# Edit by Edit: A Minibinder Against a GIY-YIG Domain Protein

The target is a GIY-YIG domain-containing protein from Alphaproteobacteria.

Target sequence: MLDAGQVLEQLVNGEPSRLDALPRDYGIYALHDHHGDIRYIGITKGDKNGFYGRVFSRHVSGSEGRSHKFSHAYNTGRMWREKRDNSPDAGVAKHLRTAFVRRHCHASYVIVPPAFWSDLPRLELAVQANAPDGMFAWGSKRAFDPLPEPKEMVDALLDVLRFTPAQCAAIERQAALWRKL

Starting binder sequence: SRRDEEEEEDEDELFELAEEFIRAAREAGMNEDIAYLLITMVLDLAKGQVERGASDDTIFARALEQVSDYDVTERMKRLIRKMIRVVRRMRNR

Modelled complex:
């Protein structure tokens, strides 16, 4: 059985990787917020493109549900979309949020060989139990509010993306709706 | 199950097309954040338009309109078309 303390140490001390550079391997991972702090610890195993597929589908591009908790933290301000709102304006806000998470968030991970995959559920719980509370504050069973919009980082990202005046107007309309909540 | 295997194959194909799109964008000198934005835009458009019954040609034309402010190459356009086909296949399951 894998030692949870050693695994946690590797997640904390490992150099975080870009989310788009994660390998198709399997094991346990930690997601780092836009300040570099770990907020989520999870596992992947099986045949669905490993860490990359799991992180991209569940945490970067996922919807505003409980099963996609990491990106929920960024459902705020100009990146805000009401659950199941498929309007064009909301789409632009979601696209911006996905781009923000990809650009500013990272992951560390520990690759686990197939012989130990049956131990992953135990390992996940044990690592979470050893971790300071902040390291799974955005966990799947946790309720939390989205962050305040990191306005300066969003402004910089809009420049990088060359958002058009129409795209900027769309996300400003979304932010106005969000402020009325 | 056969449905699960087909979904995995389609997801793998979509993942590979996305990687190829990023490589094509990089070779064209496109900013990487923009390249990923375009993938997100195209995939979301395709999902919505397939659901509305739009043809692949109609979806492709609309995708090109959405990306018209960016300098997409002919190779990137071909990859967009391929991604649309995969999205349709995935949604028809």
């Amino acid at each position: 059985m894998l030692d949870a303390g050693q695994v946690l140490e590797q997640l904390v001390n490992g150099e975080p990787s870009r989310l788009d550079a994660l390998p198709r391997d399997y094991g346990i991972y930690a997601l780092h917020d836009h300040h570099g702090d770990i907020r989520y610890i999870g596992i992947t195993k099986g045949d669905k493109n490993g860490f990359y597929g799991r992180v991209f589908s569940r945490h970067v591009s996922g919807s505003e549900g409980r099963s996609h908790k990491f990106s929920h933290a960024y459902n705020t301000g100009r990146m805000w979309r009401e659950k199941r709102d498929n309007s064009p304006d909301a789409g632009v806000a979601k696209h911006l949020r996905t781009a923000f998470v990809r650009r500013h968030c990272h992951a560390s991970y520990v690759i686990v060989p197939p012989a130990f995959w049956s131990d992953l559920p135990r390992l996940e719980l044990a690592v979470q139990a050893n971790a300071p509370d902040g390291m799974f504050a955005w966990g799947s069973k946790r309720a939390f509010d989205p962050l305040p919009e990191p306005k300066e980082m969003v402004d910089a990202l809009l420049d990088v993306l060359r958002f058009t005046p129409a795209q900027c107007a769309a996300i400003e309309r979304q932010a106005a709706l969000w402020r009325k909540l | 199950s056969r449905r699960d295997e087909e979904e995995e194959e389609d997801e793998d194909e979509l993942f590979e097309l996305a990687e190829e799109f990023i490589r094509a964008a990089r070779e064209a000198g496109m900013n990487e954040d923009i390249a990923y934005l375009l993938i997100t835009m195209v995939l979301d458009l395709a999902k919505g338009q397939v659901e509305r019954g739009a043809s692949d040609d109609t979806i492709f034309a609309r995708a090109l309109e959405q990306v018209s402010d960016y300098d997409v190459t002919e190779r990137m356009k071909r990859l967009i078309r391929k991604m649309i086909r995969v999205v349709r296949r995935m949604r028809n399951r």

Every structure and every binding outcome described here was computed from predictions; none has been measured.

## Trial 1: leucine 37 to glutamine

Leu37 sits on the binder's second helix. In the starting design, its nonpolar side chain packed against Leu161 and Phe163 of the target. The edit put a polar amide of similar length in its place.

The mutant was predicted to be badly damaging, so the working design stayed as it was. The model no longer settled on a reliable placement for the binder, which means there are no new contacts to interpret. A likely reason is polarity: glutamine gives up nonpolar contact with a leucine and a phenylalanine, and neither side chain offers it a hydrogen bond in return.

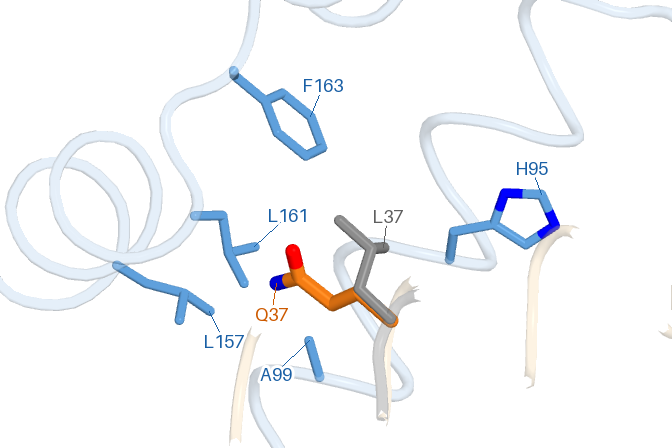
Close-up of leucine 37 to glutamine, with the old side chain in gray, the new one in orange and target residues including Leu161 and Phe163 in blue, the mutant laid onto the earlier pose. Only one of the repeated predictions is pictured each time, with dashes for its possible hydrogen bonds; the description keeps to bonds found in a majority of the models.

## Trial 2: glutamate 6 to aspartate, tyrosine 36 to phenylalanine, methionine 41 to tyrosine

Three edits came together. Glu6, in a loop near the start of the binder, had no steady contact with the target. Tyr36, on helix 2, packed on the target's Asp20 and Arg102. Met41, a turn further along that helix, lay against the target's His95.

The mutant ranked far lower than the working design and was not carried forward. Phe36 now packed on Phe56, Thr98, Ala99 and Arg102 of the target but lost Asp20. Tyr41 kept His95 and gained a hydrogen bond to Gln167, while the binder's Leu37 lost its contact with Phe163. On paper that is a fair exchange, so the contacts don't explain so large a drop. One possibility is that losing the polar hydroxyl of Tyr36 beside charged Asp20 was costly, but the trial can't separate the three edits.

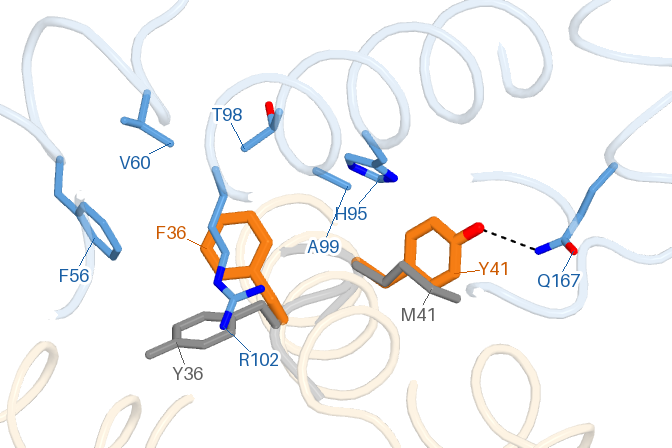
Close-up of tyrosine 36 to phenylalanine and methionine 41 to tyrosine, with target residues including Phe56, His95, Arg102 and Gln167.

## Trial 3: tyrosine 70 to phenylalanine

Tyr70 lies in a binder loop, where its side chain made a hydrogen bond to the backbone of the target's Leu161. The edit removed only the hydroxyl group and kept the aromatic ring.

The modelled interface deteriorated sharply, and the working design kept its tyrosine. Phe70 packed on the target's Arg162, but the hydrogen bond was gone, as was Leu37's contact with Phe163. Since the ring remained, the missing hydroxyl is the probable cause: phenylalanine cannot make that hydrogen bond with its side chain.

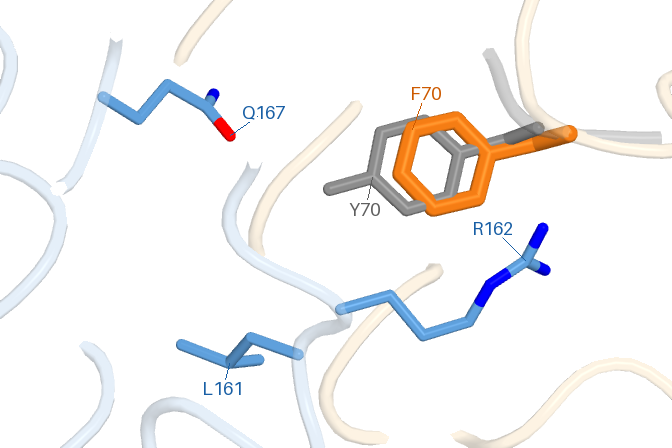
Close-up of tyrosine 70 to phenylalanine, with target residues Leu161, Arg162 and Gln167.

## Trial 4: aspartate 69 to glutamine

Asp69 is the loop neighbor of Tyr70. It packed against the target's Thr164 and made no hydrogen bond or salt bridge there. The edit swapped its short, charged side chain for a longer, neutral one.

This mutant came out clearly ahead in the prediction and became the new working design, so glutamine 69 was carried forward. Gln69 kept Thr164 and added a hydrogen bond to the target's Gln167. Elsewhere, the binder's Asp33 gained contact with Leu157, and Glu32 no longer sat close to the like-charged Asp20, while Ile34 and Asp44 each lost a packing contact. The extra length and the amide group probably helped, since two glutamine side chains can hydrogen-bond without either carrying a charge.

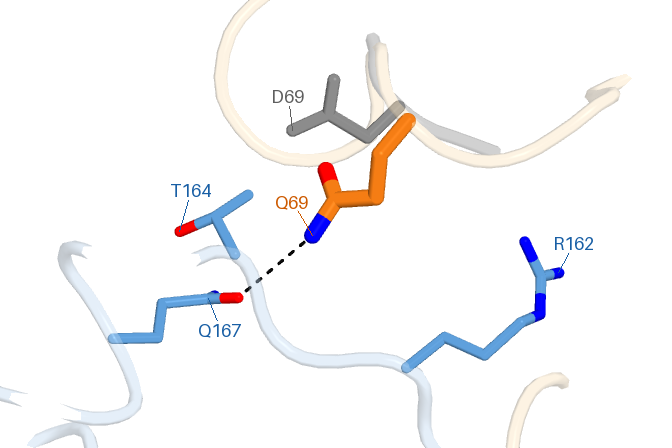
Close-up of aspartate 69 to glutamine, with target residues Arg162, Thr164 and Gln167.

## Trial 5: glutamate 11 to aspartate, phenylalanine 15 to isoleucine, threonine 40 to tryptophan

Glu11, in the loop before helix 1, only grazed the target's Lys48. Phe15, on helix 1, packed on the target's Arg24 and Tyr52. Thr40, on helix 2, made a small contact with His95.

The three edits together were predicted to be advantageous by a plain margin, and all of them joined the working design. The binder's pose shifted. Trp40 now packed on Phe56, Thr98, Ala99 and Arg102 of the target and hydrogen-bonded to Ser61. Ile15 held on to Tyr52 and exchanged Arg24 for Asn49, while Asp11 had no steady contact. Glu32 gained a salt bridge with Arg102, though it again sat near Asp20. The broad aromatic surface of tryptophan is the likeliest source of the gain, but no trial tested it without the other two edits.

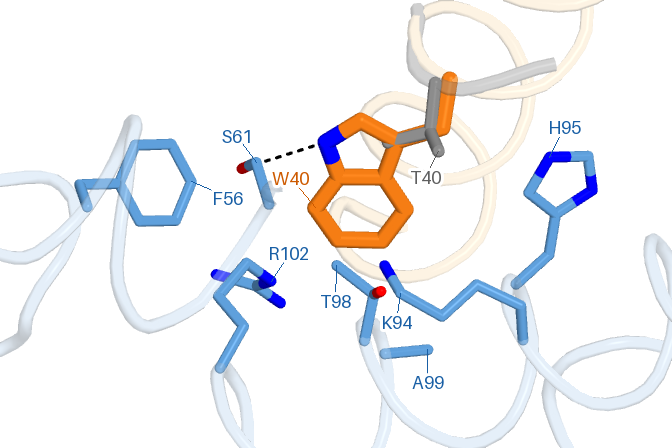
Close-up of threonine 40 to tryptophan, with target residues including Phe56, Ser61, Ala99 and Arg102.

## Trial 6: isoleucine 22 to valine, methionine 41 to arginine, leucine 43 to asparagine

Ile22, on helix 1, and Leu43, on helix 2, had no steady contact with the target. Met41 still packed on His95.

The mutant was predicted to impair binding severely, and the working design was kept. The pose moved again. Arg41 lost its hold on His95 and merely brushed Gln167, Val22 just reached Arg102, and Asn43 touched nothing. New polar contacts formed through the binder's Glu7 and Asp12, but Glu19 lost its salt bridge with Arg24, and Asp33 lost both its salt bridge with Arg102 and its packing on Leu157. Those losses fit the result, though which edit set them off is unclear.

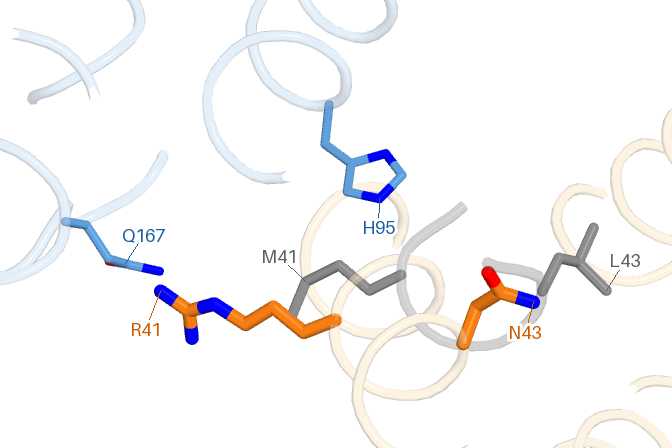
Close-up of methionine 41 to arginine and leucine 43 to asparagine, with target residues His95 and Gln167.

## Trial 7: aspartate 4 to glutamate, glutamate 27 to alanine, methionine 41 to arginine

Asp4, in the leading loop, and Glu27, on helix 1, made no steady contact with the target. Met41 was again the only one of the three at the interface, against His95.

The mutant was predicted to be tolerated, with a ranking about level with the working design, which stayed unchanged. This time Arg41 still packed on His95, and the other two new residues remained free of the target. The pose shifted, with contacts gained at Tyr36, Leu37 and Gln69 and one lost at Asp33. Arginine's long side chain can evidently be modelled against His95, which makes it less likely that this edit alone caused the drop in trial 6.

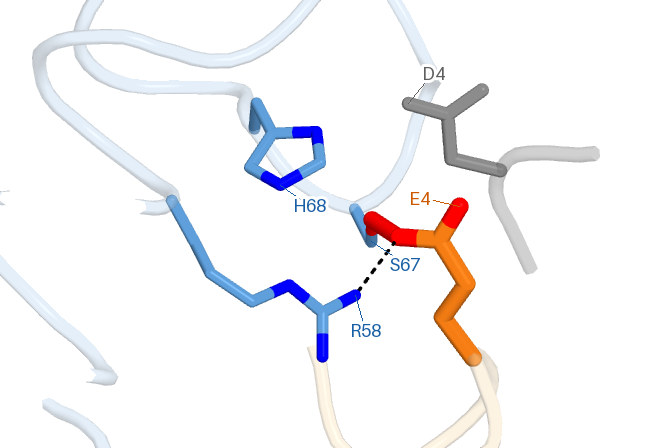
Close-up of aspartate 4 to glutamate, with target residues Arg58, Ser67 and His68 and the old binder laid onto the new pose.

## Trial 8: aspartate 4 to glutamate, methionine 41 to arginine, arginine 52 to alanine

Two of these edits repeated the previous trial. The third was at Arg52, near the end of helix 2, which, like Asp4, had no steady contact with the target. Met41 packed on His95.

The modelled interface was essentially unchanged in rank, and nothing was carried forward. Glu4 now formed a salt bridge with the target's Arg84, Arg41 stayed on His95, and Ala52 touched nothing. Gln69 exchanged its packing on Thr164 for a hydrogen bond to the backbone of Arg162, and Asp33 lost Leu157. The new salt bridge pairs opposite charges sensibly, yet brought no visible benefit, perhaps because the losses offset it.

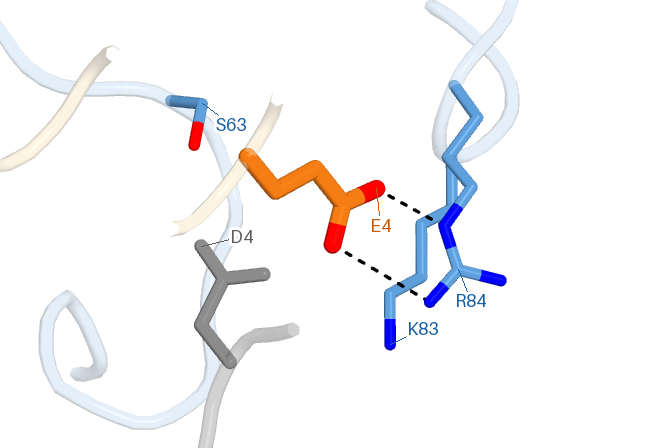
Close-up of aspartate 4 to glutamate, with target residues Ser63, Lys83 and Arg84 and the old binder laid onto the new pose.

## Trial 9: glutamate 5 to arginine

Glu5 belongs to the same leading loop and had no steady contact with the target. The edit reversed its charge.

The mutant ranked about level with the working design, which remained in place. Arg5 found no steady partner on the target either. With no contact before or after, even a full charge reversal had little to act on.

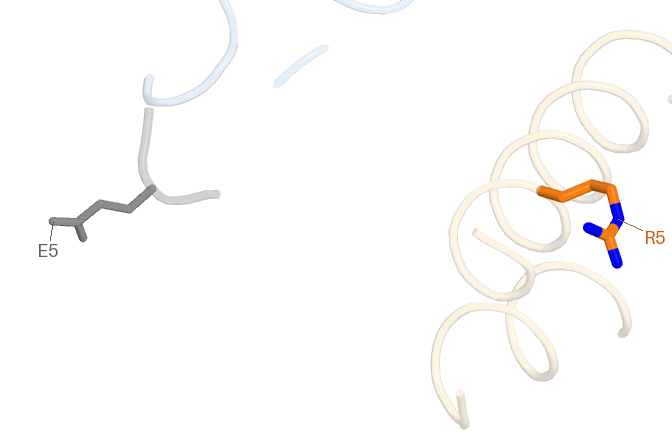
Close-up of glutamate 5 to arginine, with no target residue close enough to be drawn.

## Trial 10: asparagine 92 to arginine

Asn92 is near the far end of the binder, on helix 4, and was clear of the target. The edit added length and a positive charge.

The prediction showed no meaningful change, and asparagine was retained. Arg92 stayed clear of the target as well, so distance from the interface is the simplest explanation.

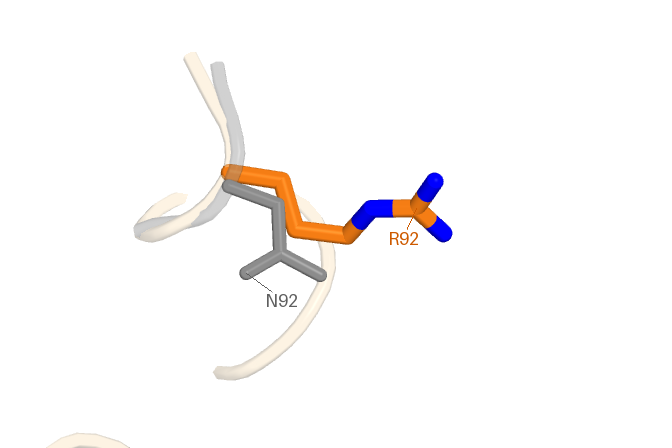
Close-up of asparagine 92 to arginine, with no target residue close enough to be drawn.

## Trial 11: glycine 48 to glutamine

Gly48, on helix 2, had no steady contact with the target. Glutamine gave this position a side chain with some reach.

The edit was predicted to be tolerated, but not to improve binding, so the working design kept glycine. Gln48 made only a glancing contact with the target's Asn86, and Glu32 moved out of the neighborhood of Asp20. So slight a contact probably adds little.

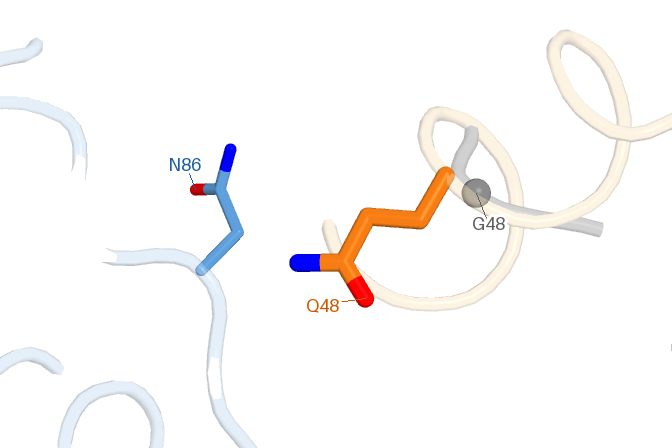
Close-up of glycine 48 to glutamine, with target residue Asn86.

## Trial 12: leucine 37 to alanine

Leu37 came up a second time. In the working design, it packed on the target's His95. Alanine is also nonpolar, but much smaller.

The mutant fell far behind in the prediction, and leucine stayed. Ala37 scarcely reached Leu161, and Asp33 lost its packing on Leu157. Taken with the glutamine edit of trial 1, this suggests that the position needs both nonpolar character and bulk.

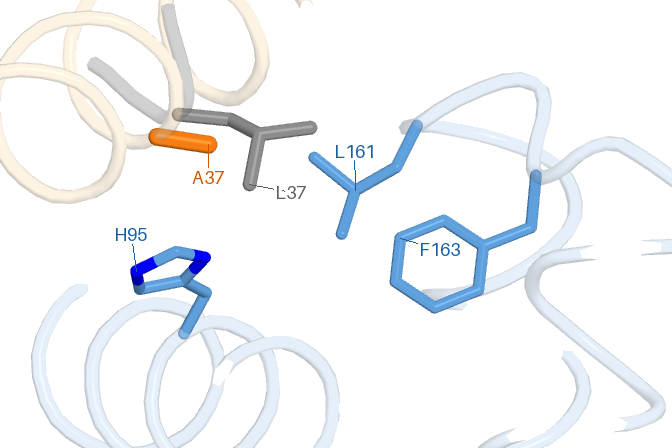
Close-up of leucine 37 to alanine, with target residues His95, Leu161 and Phe163.

## Trial 13: aspartate 12 to asparagine

Asp12, on helix 1, hydrogen-bonded to the target's Asn49. The edit removed its negative charge and changed its size very little.

The mutant ranked about the same, and the working design was left alone. Although the pose shifted, Asn12 kept the hydrogen bond to Asn49. That partner is neutral, so the charge is probably not essential here.

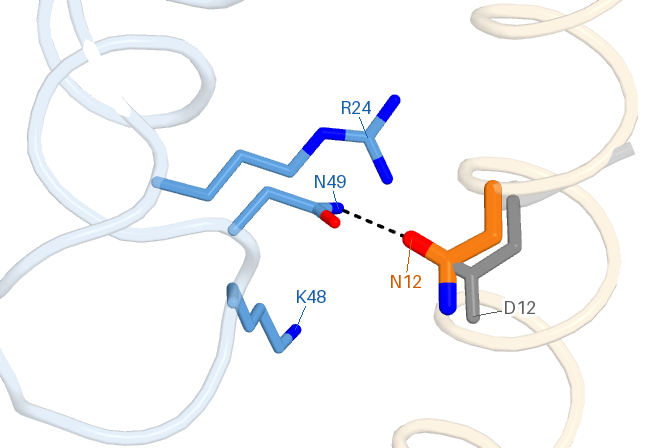
Close-up of aspartate 12 to asparagine, with target residues Arg24, Lys48 and Asn49.

## Trial 14: glutamate 5 to tyrosine, aspartate 33 to phenylalanine, glutamine 69 to glutamate

Glu5 had no steady contact with the target. Asp33, on helix 2, formed salt bridges with the target's Arg102 and Arg103 and packed on Leu157 and Val160. Gln69 packed on Thr164 and hydrogen-bonded to Gln167.

Together the edits were predicted to be severely damaging, and none was kept. The model gave no trustworthy placement, so the new side chains can't be assigned contacts. Phenylalanine cannot form salt bridges with two arginines, which makes the edit at position 33 a strong suspect, but the change at Gln69 may have contributed.

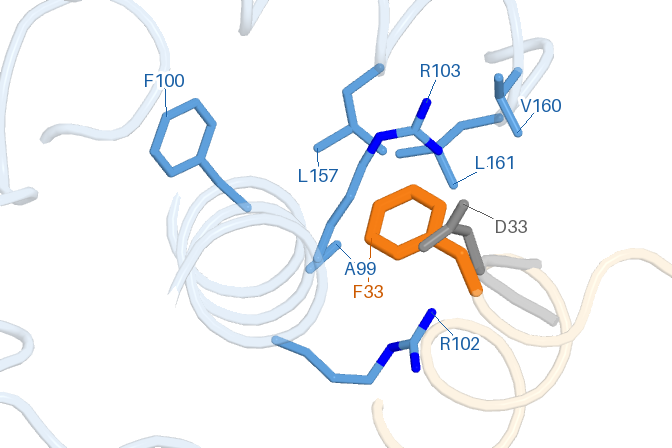
Close-up of aspartate 33 to phenylalanine, with target residues including Arg102, Arg103, Leu157 and Val160, the mutant laid onto the earlier pose.

## Trial 15: arginine 3 to tyrosine, glutamate 19 to tryptophan, tyrosine 70 to valine

Arg3, at the start of the binder, had no steady contact with the target. Glu19, on helix 1, held a salt bridge with Arg24. Tyr70 hydrogen-bonded to the backbone of Leu161 and packed on Arg162.

The mutant ranked plainly lower, and the working design stood. Trp19 packed on the target's Arg24 and Tyr52 and hydrogen-bonded to Tyr52, but its salt bridge was gone. Val70 made no steady contact, and Gln69 lost its hydrogen bond to Gln167. Valine has no polar group to replace the tyrosine's hydroxyl, which agrees with trial 3, although the share owed to Trp19 remains unknown.

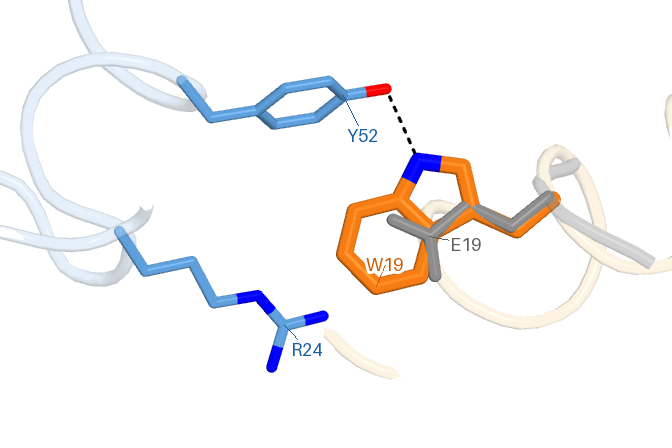
Close-up of glutamate 19 to tryptophan, with target residues Arg24 and Tyr52.

## The final design

The best design overall was the one reached in trial 5. It carries aspartate 11, isoleucine 15, tryptophan 40 and glutamine 69, and is predicted to bind far better than the starting design.

Final binder sequence: SRRDEEEEEDDDELIELAEEFIRAAREAGMNEDIAYLLIWMVLDLAKGQVERGASDDTIFARALEQVSQYDVTERMKRLIRKMIRVVRRMRNR

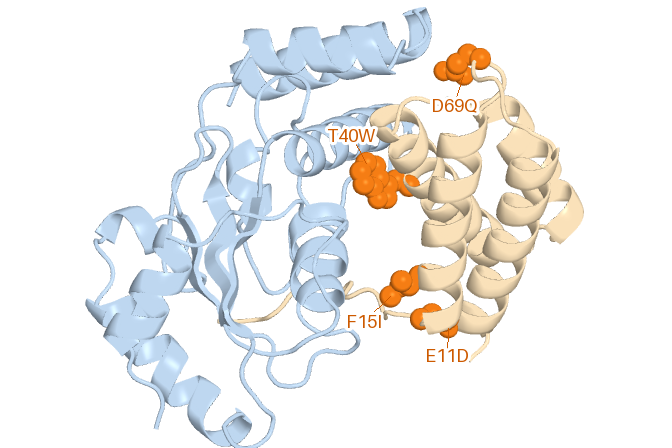
The whole final complex, with the target in pale blue, the binder in pale orange and the side chains that differ from the start as orange spheres.

## What this target wants from a binder

The predictions favor a second helix that combines nonpolar bulk with well-placed negative charge. Position 37 gives the clearest lesson: leucine was favored, while a polar glutamine and a small alanine each did great harm on their own. At position 40, a large aromatic side chain appears to suit the surface around the target's Phe56, Thr98, Ala99 and Arg102, though tryptophan's credit is shared with two other edits. Aspartate 33 faces Arg102 and Arg103 and is best left acidic, with the caution that its replacement was tested only in company. Tyrosine 36 also looks worth keeping, on similarly mixed evidence. Position 41 is more forgiving, since arginine was tolerated in two of its three combinations.

In the loop, position 70 needs a side chain that can hydrogen-bond to the backbone of Leu161; tyrosine does this, and losing only its hydroxyl was costly. Next to it, glutamine 69 was favored over aspartate. On helix 1, position 12 needs a hydrogen-bonding side chain more than a charge, and glutamate 19 is a sensible match for Arg24, though it was never tested alone.

What to avoid, then, is trimming or polarizing Leu37, removing the hydroxyl of Tyr70, or giving up the acidic partners of the target's arginines. Single edits at positions 5, 48 and 92, which had no steady contact with the target, changed little. Lack of contact is no guarantee of safety, however: the damaging combination in trial 6 included two such positions.